Q: The target is a bacterial protein of the four helix bundle family, and the binder is a nanobody.

The target sequence is: MKDNLILDKSFNFSIRVVKLYKYLCENRKEYVLSKQLVRSGTSIGVNINEAQACQSKADFIAKMCIASKEARETKYWINLLIKTDYLDKDDKHV

The starting binder is: AVQLQASGGGFVQPGGSLRLSCAASGFTFSSYDMNWFRQAPGKEREFVSEITRKTGRTYYADSVKGRFTISRDNSKNTVYLQMNSLRAEDTATYYCAKIDFAAGQVIIEFYWGQGTQVTVSS

Here is the predicted structure of the unmutated complex.
């Protein structure tokens, strides 16, 4: 079985996004933006996974571009949640 | 090592009050949001309350809002949960938790202390 670092990292990232989604729902009672966050954040790993099954270079690049766009959207939602006081800004000690 | 020691649990009749304490060590207490969670037998651990590190802003589960009050004393590295108007459904093991949180890196990790048992029964 071939190990794939990007697949492993993207899946672990998706797990963390789901944990963040649960925190927003439970601790902050935020259900609207957090839904957008979980959709875009988990879509990163989904597209990377689909890219592994592509039979052409063009299809592979297209899937990786979609993953990149989803990553930018995910960062947008996180920053918005911070600026609207649903999430605390990052502490440098972490 | 991070240590979180919850205490103050016990047996109480419905309508009674208890005050839980959680003494923290092994980290800079004032730099972290602190939480209370509870777990009844056969149920998942559920959120009870949170208090933020600097402003002291508080958050409560709907089931406890108006009855429970979270507070902290940074000089004593202690978080408290004042529980009033206790009901049978509040019976659970109560845990305090430290959250390592970095939203920009999508990091959220809970560190749990030992729990303290609260039993509300006639």
């Amino acid at each position: 079985m071939k190990d794939n670092l990007i697949l492993d990292k993207s899946f672990n990232f998706s797990i963390r996004v789901v944990k963040l989604y649960k925190y927003l729902c439970e601790n902050r009672k935020e259900y609207v933006l957090s839904k957008q966050l979980v959709r875009s954040g988990t879509s990163i790993g989904v597209n990377i996974n689909e890219a592994q099954a592509c039979q052409s270079k063009a299809d592979f690049i297209a899937k990786m571009c979609i993953a990149s766009k989803e990553a930018r959207e995910t960062k947008y939602w996180i920053n918005l949640l911070i600026k609207t006081d649903y999430l605390d800004k990052d502490d440098k000690h972490v | 090592a991070v240590q979180l020691q919850a205490s103050g649990g016990g047996f109480v009749q419905p309508g009674g009050s208890l005050r839980l304490s959680c003494a923290a060590s092994g980290f800079t207490f004032s730099s972290y949001d602190m939480n209370w969670f509870r777990q009844a037998p056969g149920k998942e651990r559920e959120f009870v309350s949170e208090i933020t590190r600097k402003t002291g802003r508080t958050y409560y589960a709907d089931s406890v809002k108006g009855r429970f009050t979270i507070s902290r004393d940074n000089s004593k590295n202690t978080v408290y949960l004042q529980m009033n108007s206790l009901r049978a459904e509040d019976t659970a093991t109560y845990y305090c938790a430290k959250i390592d949180f970095a939203a920009g890196q999508v990091i959220i990790e809970f560190y749990w202390g030992q729990g303290t048992q609260v039993t509300v029964s006639s």

Where do they meet?

A: The site spans helical target residues, including R16, L20, Y23 and R28, and a loop carrying L87 and the acidic D88, D90 and D91. Numbering is sequential along each chain. All structures and outcomes here are computed predictions, not measurements.

Q: If we swap Y to A at position 32, should we expect the binder to improve?

A: No, expect no meaningful change. This CDR1 tyrosine only grazes target H93, so little seems lost when alanine makes no lasting contact. The start remains the parent, the best design so far, on which each trial builds.

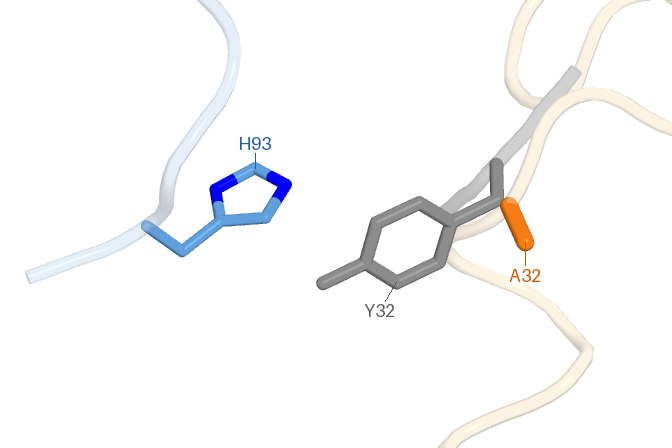
Y to A at position 32 near target H93, with the old side chain gray, the new one orange and target residues blue. Only one of the repeated predictions is pictured each time, with dashes for its possible hydrogen bonds; the discussion ignores those that don't recur across predictions.

Q: Does I to K at position 99 improve recognition of the target?

A: Yes, predicted recognition improves greatly. In CDR3, isoleucine only brushes target Y23 and N27, whereas lysine lies against Y23 and hydrogen-bonds to it. Binder F110 also gains contact with that ring. These gains apparently outweigh the nearby positive charge of target R28 and some contacts lost elsewhere. This becomes the parent.

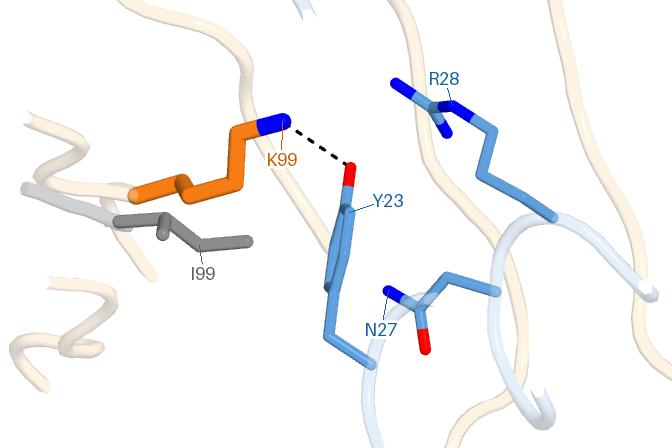
I to K at position 99, with target Y23, N27 and R28.

Q: With K to L at position 99 and I to V at position 108, is the binder a weaker or stronger partner?

A: Stronger, the predictions suggest. Leucine gives up the hydrogen bond but still rests on target Y23, without putting a positive charge beside R28. Valine keeps isoleucine's contacts with target K19, L20 and Y23, and binder F101 now reaches Y23 too. Relief of repulsion may help, but neither swap is isolated. Both carry forward.

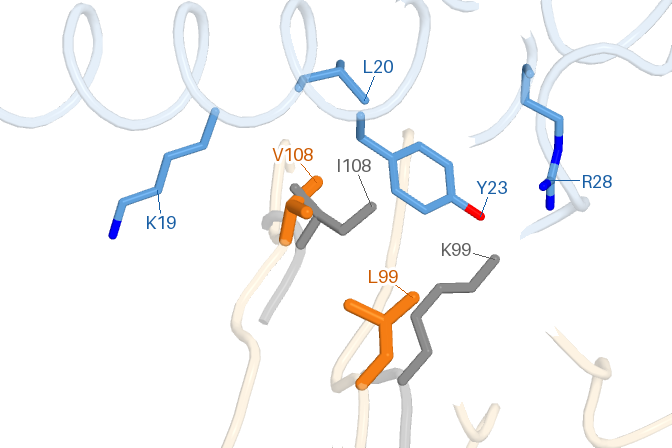
K to L at position 99 and I to V at position 108, with target K19, L20, Y23 and R28.

Q: Would E to V at position 50 cost the binder its grip?

A: Yes, its predicted grip loosens sharply. This CDR2 glutamate hydrogen-bonds to target Y23 and N27 and forms a salt bridge with R28. Valine can do neither, which may be why the variant cannot be placed reliably. The parent stays.

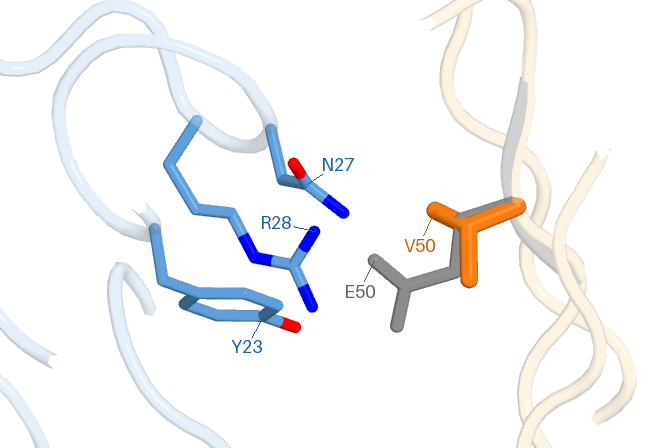
E to V at position 50, overlaid on the parent's pose, with target Y23, N27 and R28.

Q: With A to E at position 103, does the variant bind more tightly than the parent?

A: No, it is predicted to bind far less tightly. Alanine nestles against target I82 and L87, its backbone hydrogen-bonded to D90. The variant's placement is uncertain, but glutamate is probably too large and too negative for a greasy spot bordered by acids. Alanine stays.

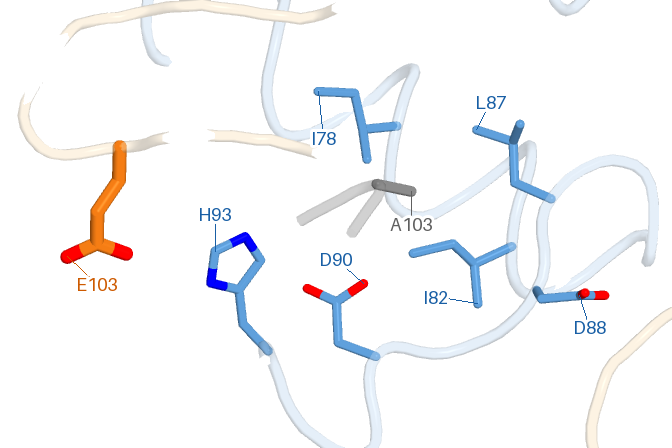
A to E at position 103, overlaid on the parent's pose, with target I82, L87, D88 and D90.

Q: Is binding worse or better with R to Y at position 57?

A: Neither; predicted binding is unchanged. This CDR2 arginine only skims target D85, and tyrosine finds no steady partner. The parent is kept.

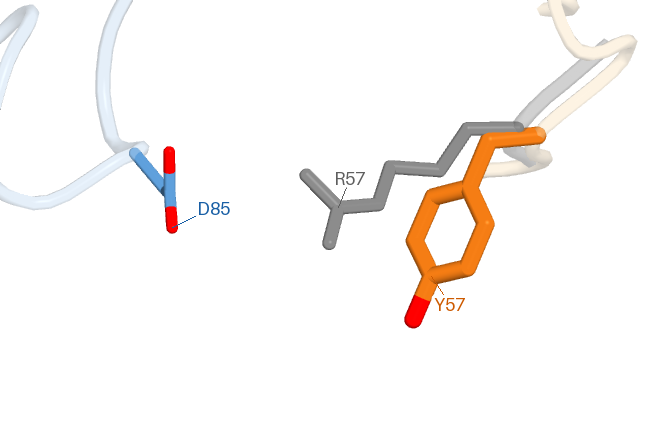
R to Y at position 57, with target D85.

Q: If we introduce A to S at position 102, should we expect improvement?

A: Yes, improvement is expected. Alanine hardly reaches target D90, while serine hydrogen-bonds to it, and binder F110 regains contact with target Y23. A small hydroxyl seems well suited to this acidic loop. This is the new parent.

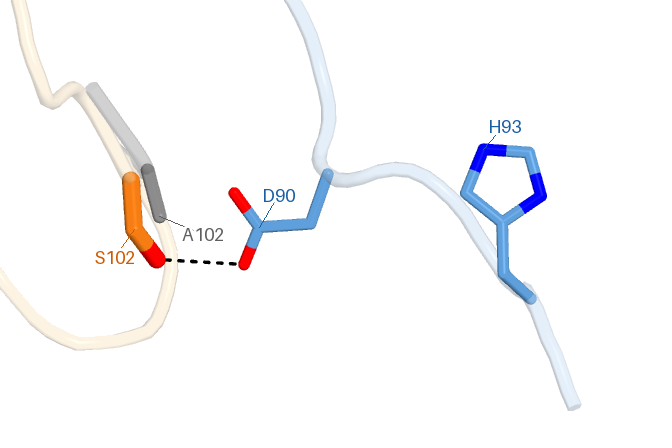
A to S at position 102, with target D90 and H93.

Q: Does G to R at position 104 improve recognition?

A: No, predicted recognition is unaffected. Arginine keeps glycine's backbone hydrogen bond to target D90, adds one to N79 and leans on I82 and D90. The contacts do not explain why this brings no gain. Glycine stays.

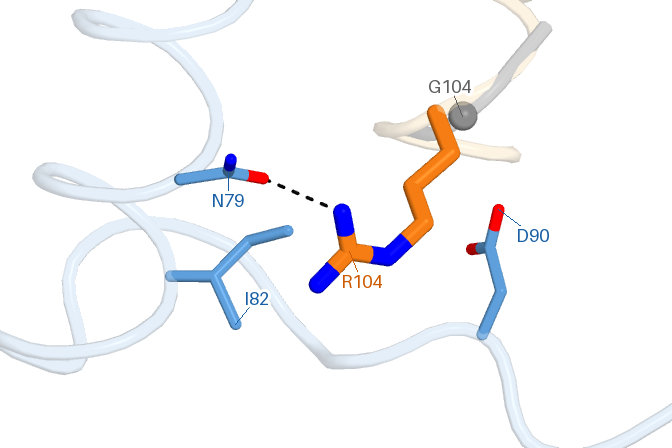
G to R at position 104, with target N79, I82 and D90.

Q: Does F to P at position 101 make a weaker or stronger partner?

A: Far weaker, by prediction. Phenylalanine spans target Y23 and L87, linking helix and loop. Proline lacks that reach and restricts the backbone, perhaps why no dependable binding arrangement emerges. The parent stands.

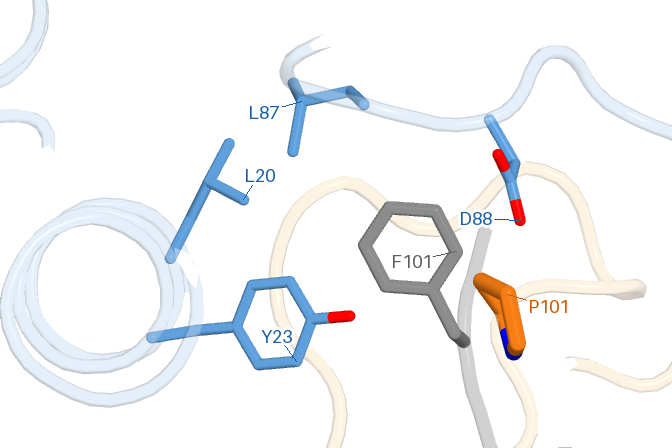
F to P at position 101, overlaid on the parent's pose, with target Y23 and L87.

Q: Would the binder lose grip with S to D at position 102 and V to L at position 106?

A: Yes, its modelled grip loosens greatly. Aspartate loses serine's hydrogen bond to target D90, and the backbone bonds from binder A103 and G104 to D90 disappear too. Leucine stays on the target's helical patch, trading V17 for I78. Repulsion between the aspartates is plausible, though either swap could contribute. Neither is kept.

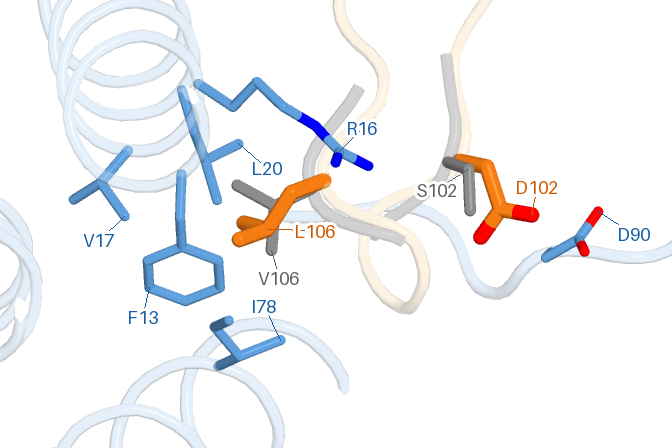
S to D at position 102 and V to L at position 106, with target V17, I78 and D90.

Q: Does V to I at position 106 give tighter binding than the parent's?

A: No, computed binding is about as tight. Isoleucine retains valine's contacts with target F13, R16, V17 and L20, plus the backbone hydrogen bond to R16, and also reaches I78. The patch seems to accept either beta-branched side chain. Valine stays.

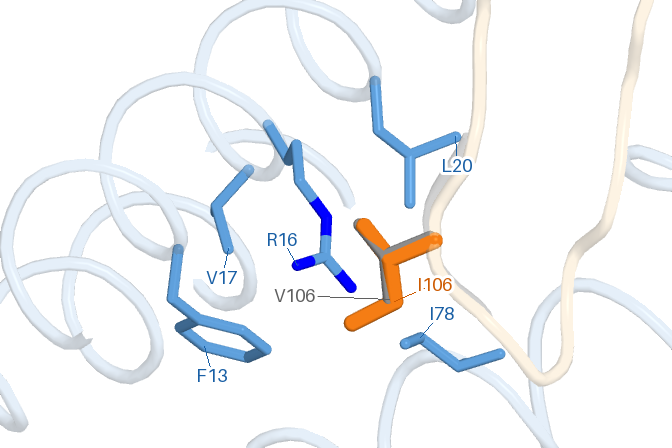
V to I at position 106, with target F13, R16, V17, L20 and I78.

Q: Is binding worse or better with F to K at position 101 and S to R at position 102?

A: Much worse, the prediction says. The swaps remove both the ring against target Y23 and L87 and the hydroxyl bonded to D90. With no trustworthy structure for the variant, its new contacts are unknown, as is each swap's share. Both are dropped.

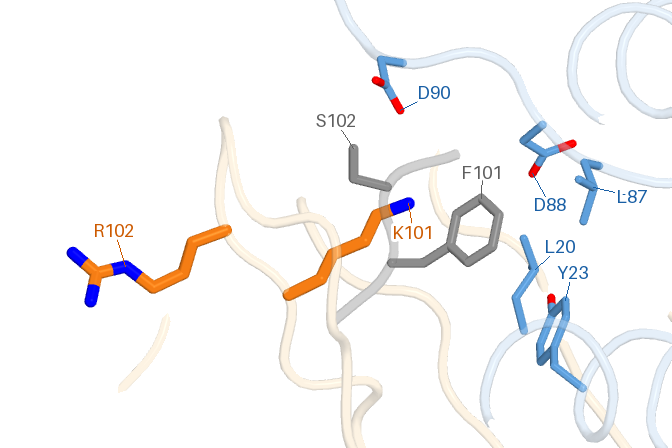
F to K at position 101 and S to R at position 102, overlaid on the parent's pose, with target Y23, L87 and D90.

Q: Should we expect improvement from F to I at position 101 with V to L at position 106?

A: No, expect a decline. Isoleucine keeps target Y23 but misses L87, while leucine again exchanges V17 for I78. Binder F110 also leaves target Y23. Shape seems to matter beyond hydrophobicity, though this trial cannot separate the swaps. The parent remains.

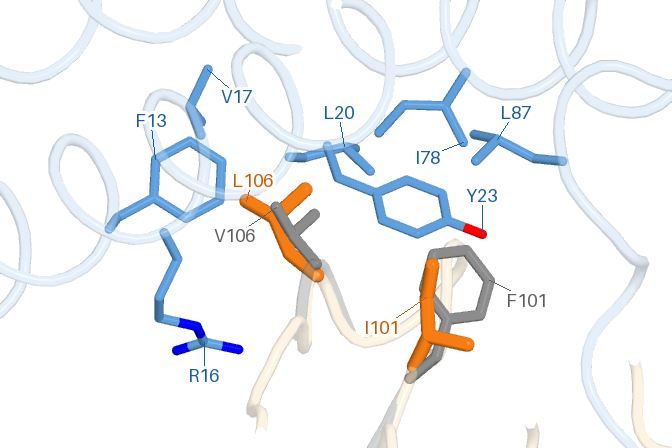
F to I at position 101 and V to L at position 106, with target V17, Y23, I78 and L87.

Q: Does K to R at position 54, with F to D at position 101, improve recognition?

A: No, predicted recognition worsens severely, and the binder's placement becomes unreliable. In the parent, K54 forms a salt bridge with target D91, and arginine preserves that charge. Aspartate replaces the ring on target Y23 and L87 with an acid near D88, making it the likelier cause. Neither carries forward.

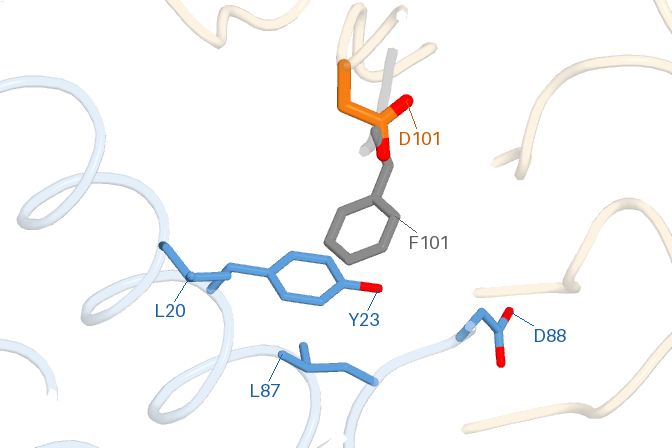
F to D at position 101, overlaid on the parent's pose, with target Y23, L87 and D88.

Q: Is the binder a weaker or stronger partner with G to N at position 104?

A: Apparently neither, in the predictions. Asparagine keeps the backbone bond to target D90 and adds a side-chain hydrogen bond to it. As with arginine, the backbone may already supply what matters. Glycine remains.

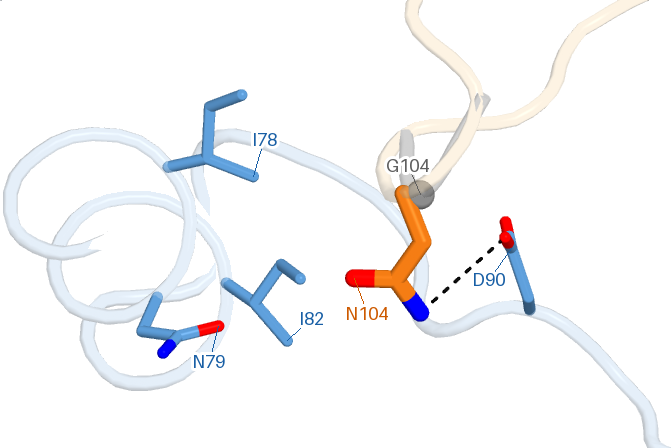
G to N at position 104, with target N79, I82 and D90.

Q: Would D to G at position 33 loosen the grip?

A: No, the expected grip stays the same. This CDR1 aspartate sits near the like charge of target D88, and glycine makes no stable contact. Any repulsion removed seems minor, and the parent stays.

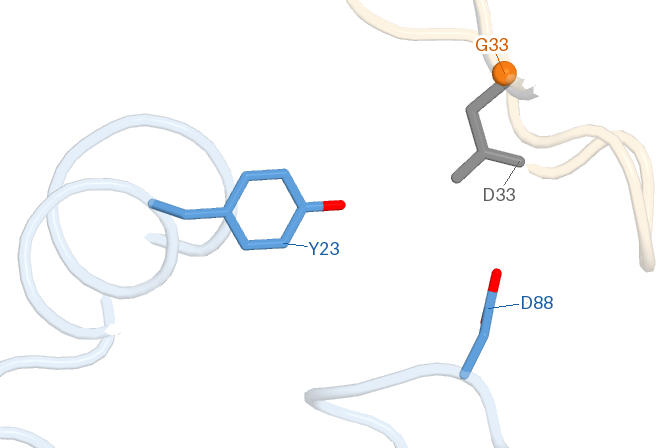
D to G at position 33, with target Y23 and D88.

Q: With F to K at position 101 alone, does the variant bind more tightly?

A: No, far less tightly, as modelled. Lysine touches and hydrogen-bonds to target Y23 and forms a salt bridge with D88, but loses L87 and approaches the positive R28. Binder V106 also loses its backbone bond to target R16. New polar contacts apparently cannot replace the ring, so phenylalanine stays.

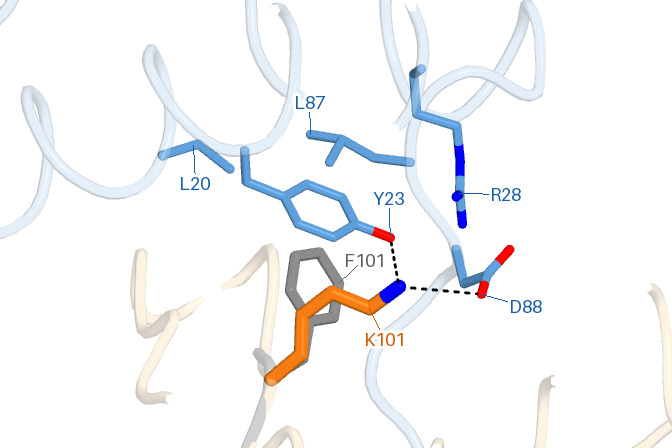
F to K at position 101, with target Y23, R28, L87 and D88.

Q: Is binding worse or better with K to R at position 54 alone?

A: Neither; it is predicted to be unchanged. In CDR2, arginine maintains the salt bridge to target D91 while resting against the positive K89. This points to position 101 as the problem in the earlier paired trial. Lysine stays.

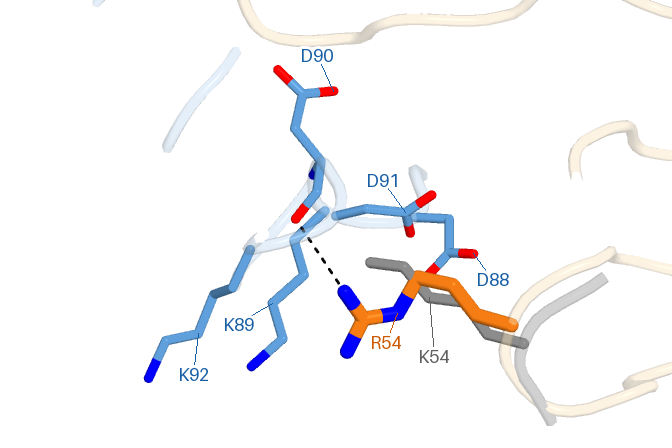
K to R at position 54, with target K89 and D91.

Q: If we introduce D to K at position 33 and R to F at position 57, should we expect improvement?

A: No, expect no meaningful change. Lysine turns a like-charge pairing with target D88 into a salt bridge and hydrogen-bonds to Y23, but sits near R28, and binder K54 loses its bridge to target D91. Phenylalanine gives up arginine's faint touch on target D85. Gains and losses may cancel, and the parent stands.

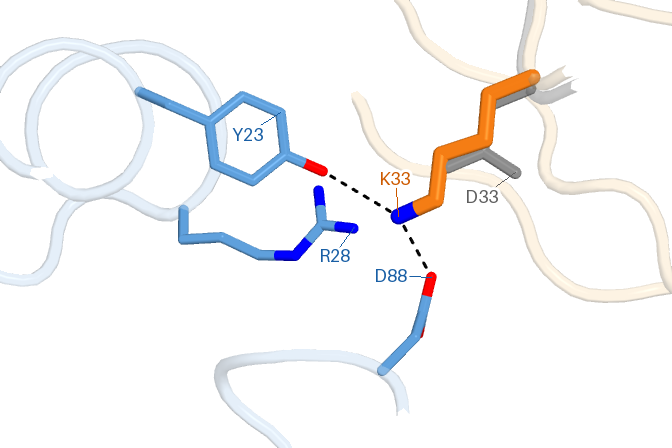
D to K at position 33, with target Y23, R28 and D88.

Q: Which design comes out best overall?

A: The one with I to L at position 99, A to S at position 102 and I to V at position 108. It is predicted to bind far better than the start, with a confidently modelled interface.

Its sequence is: AVQLQASGGGFVQPGGSLRLSCAASGFTFSSYDMNWFRQAPGKEREFVSEITRKTGRTYYADSVKGRFTISRDNSKNTVYLQMNSLRAEDTATYYCAKLDFSAGQVIVEFYWGQGTQVTVSS

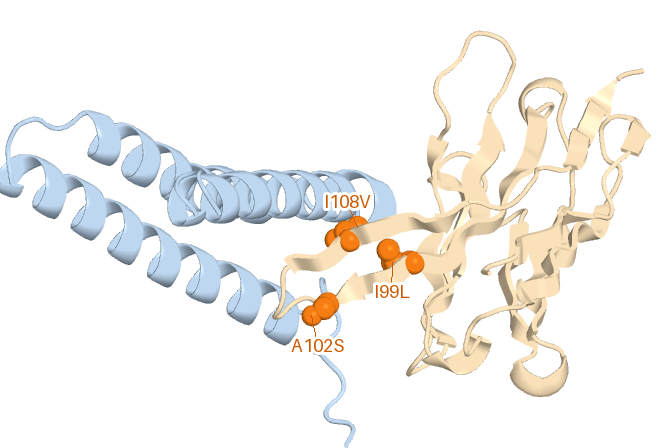
The whole final complex, with the target pale blue, the binder pale orange and side chains that differ from the start as orange spheres.

Q: What does this target want from a binder?

A: The predictions favor hydrophobic CDR3 side chains around target Y23: L99, V108, F110 and especially F101, whose ring also reaches target L87. They favor valine or isoleucine at binder position 106, and glutamate at 50 to engage target Y23, N27 and R28. Beside target D90, they prefer small residues, with serine at 102 and alanine at 103.

They disfavor charge or proline at 101, valine at 50, glutamate at 103 and probably aspartate at 102. Leucine at 106 is suspect, though never tried alone. The swaps at 32, 33, 54, 57 and 104 change predicted binding little, even when they add contacts.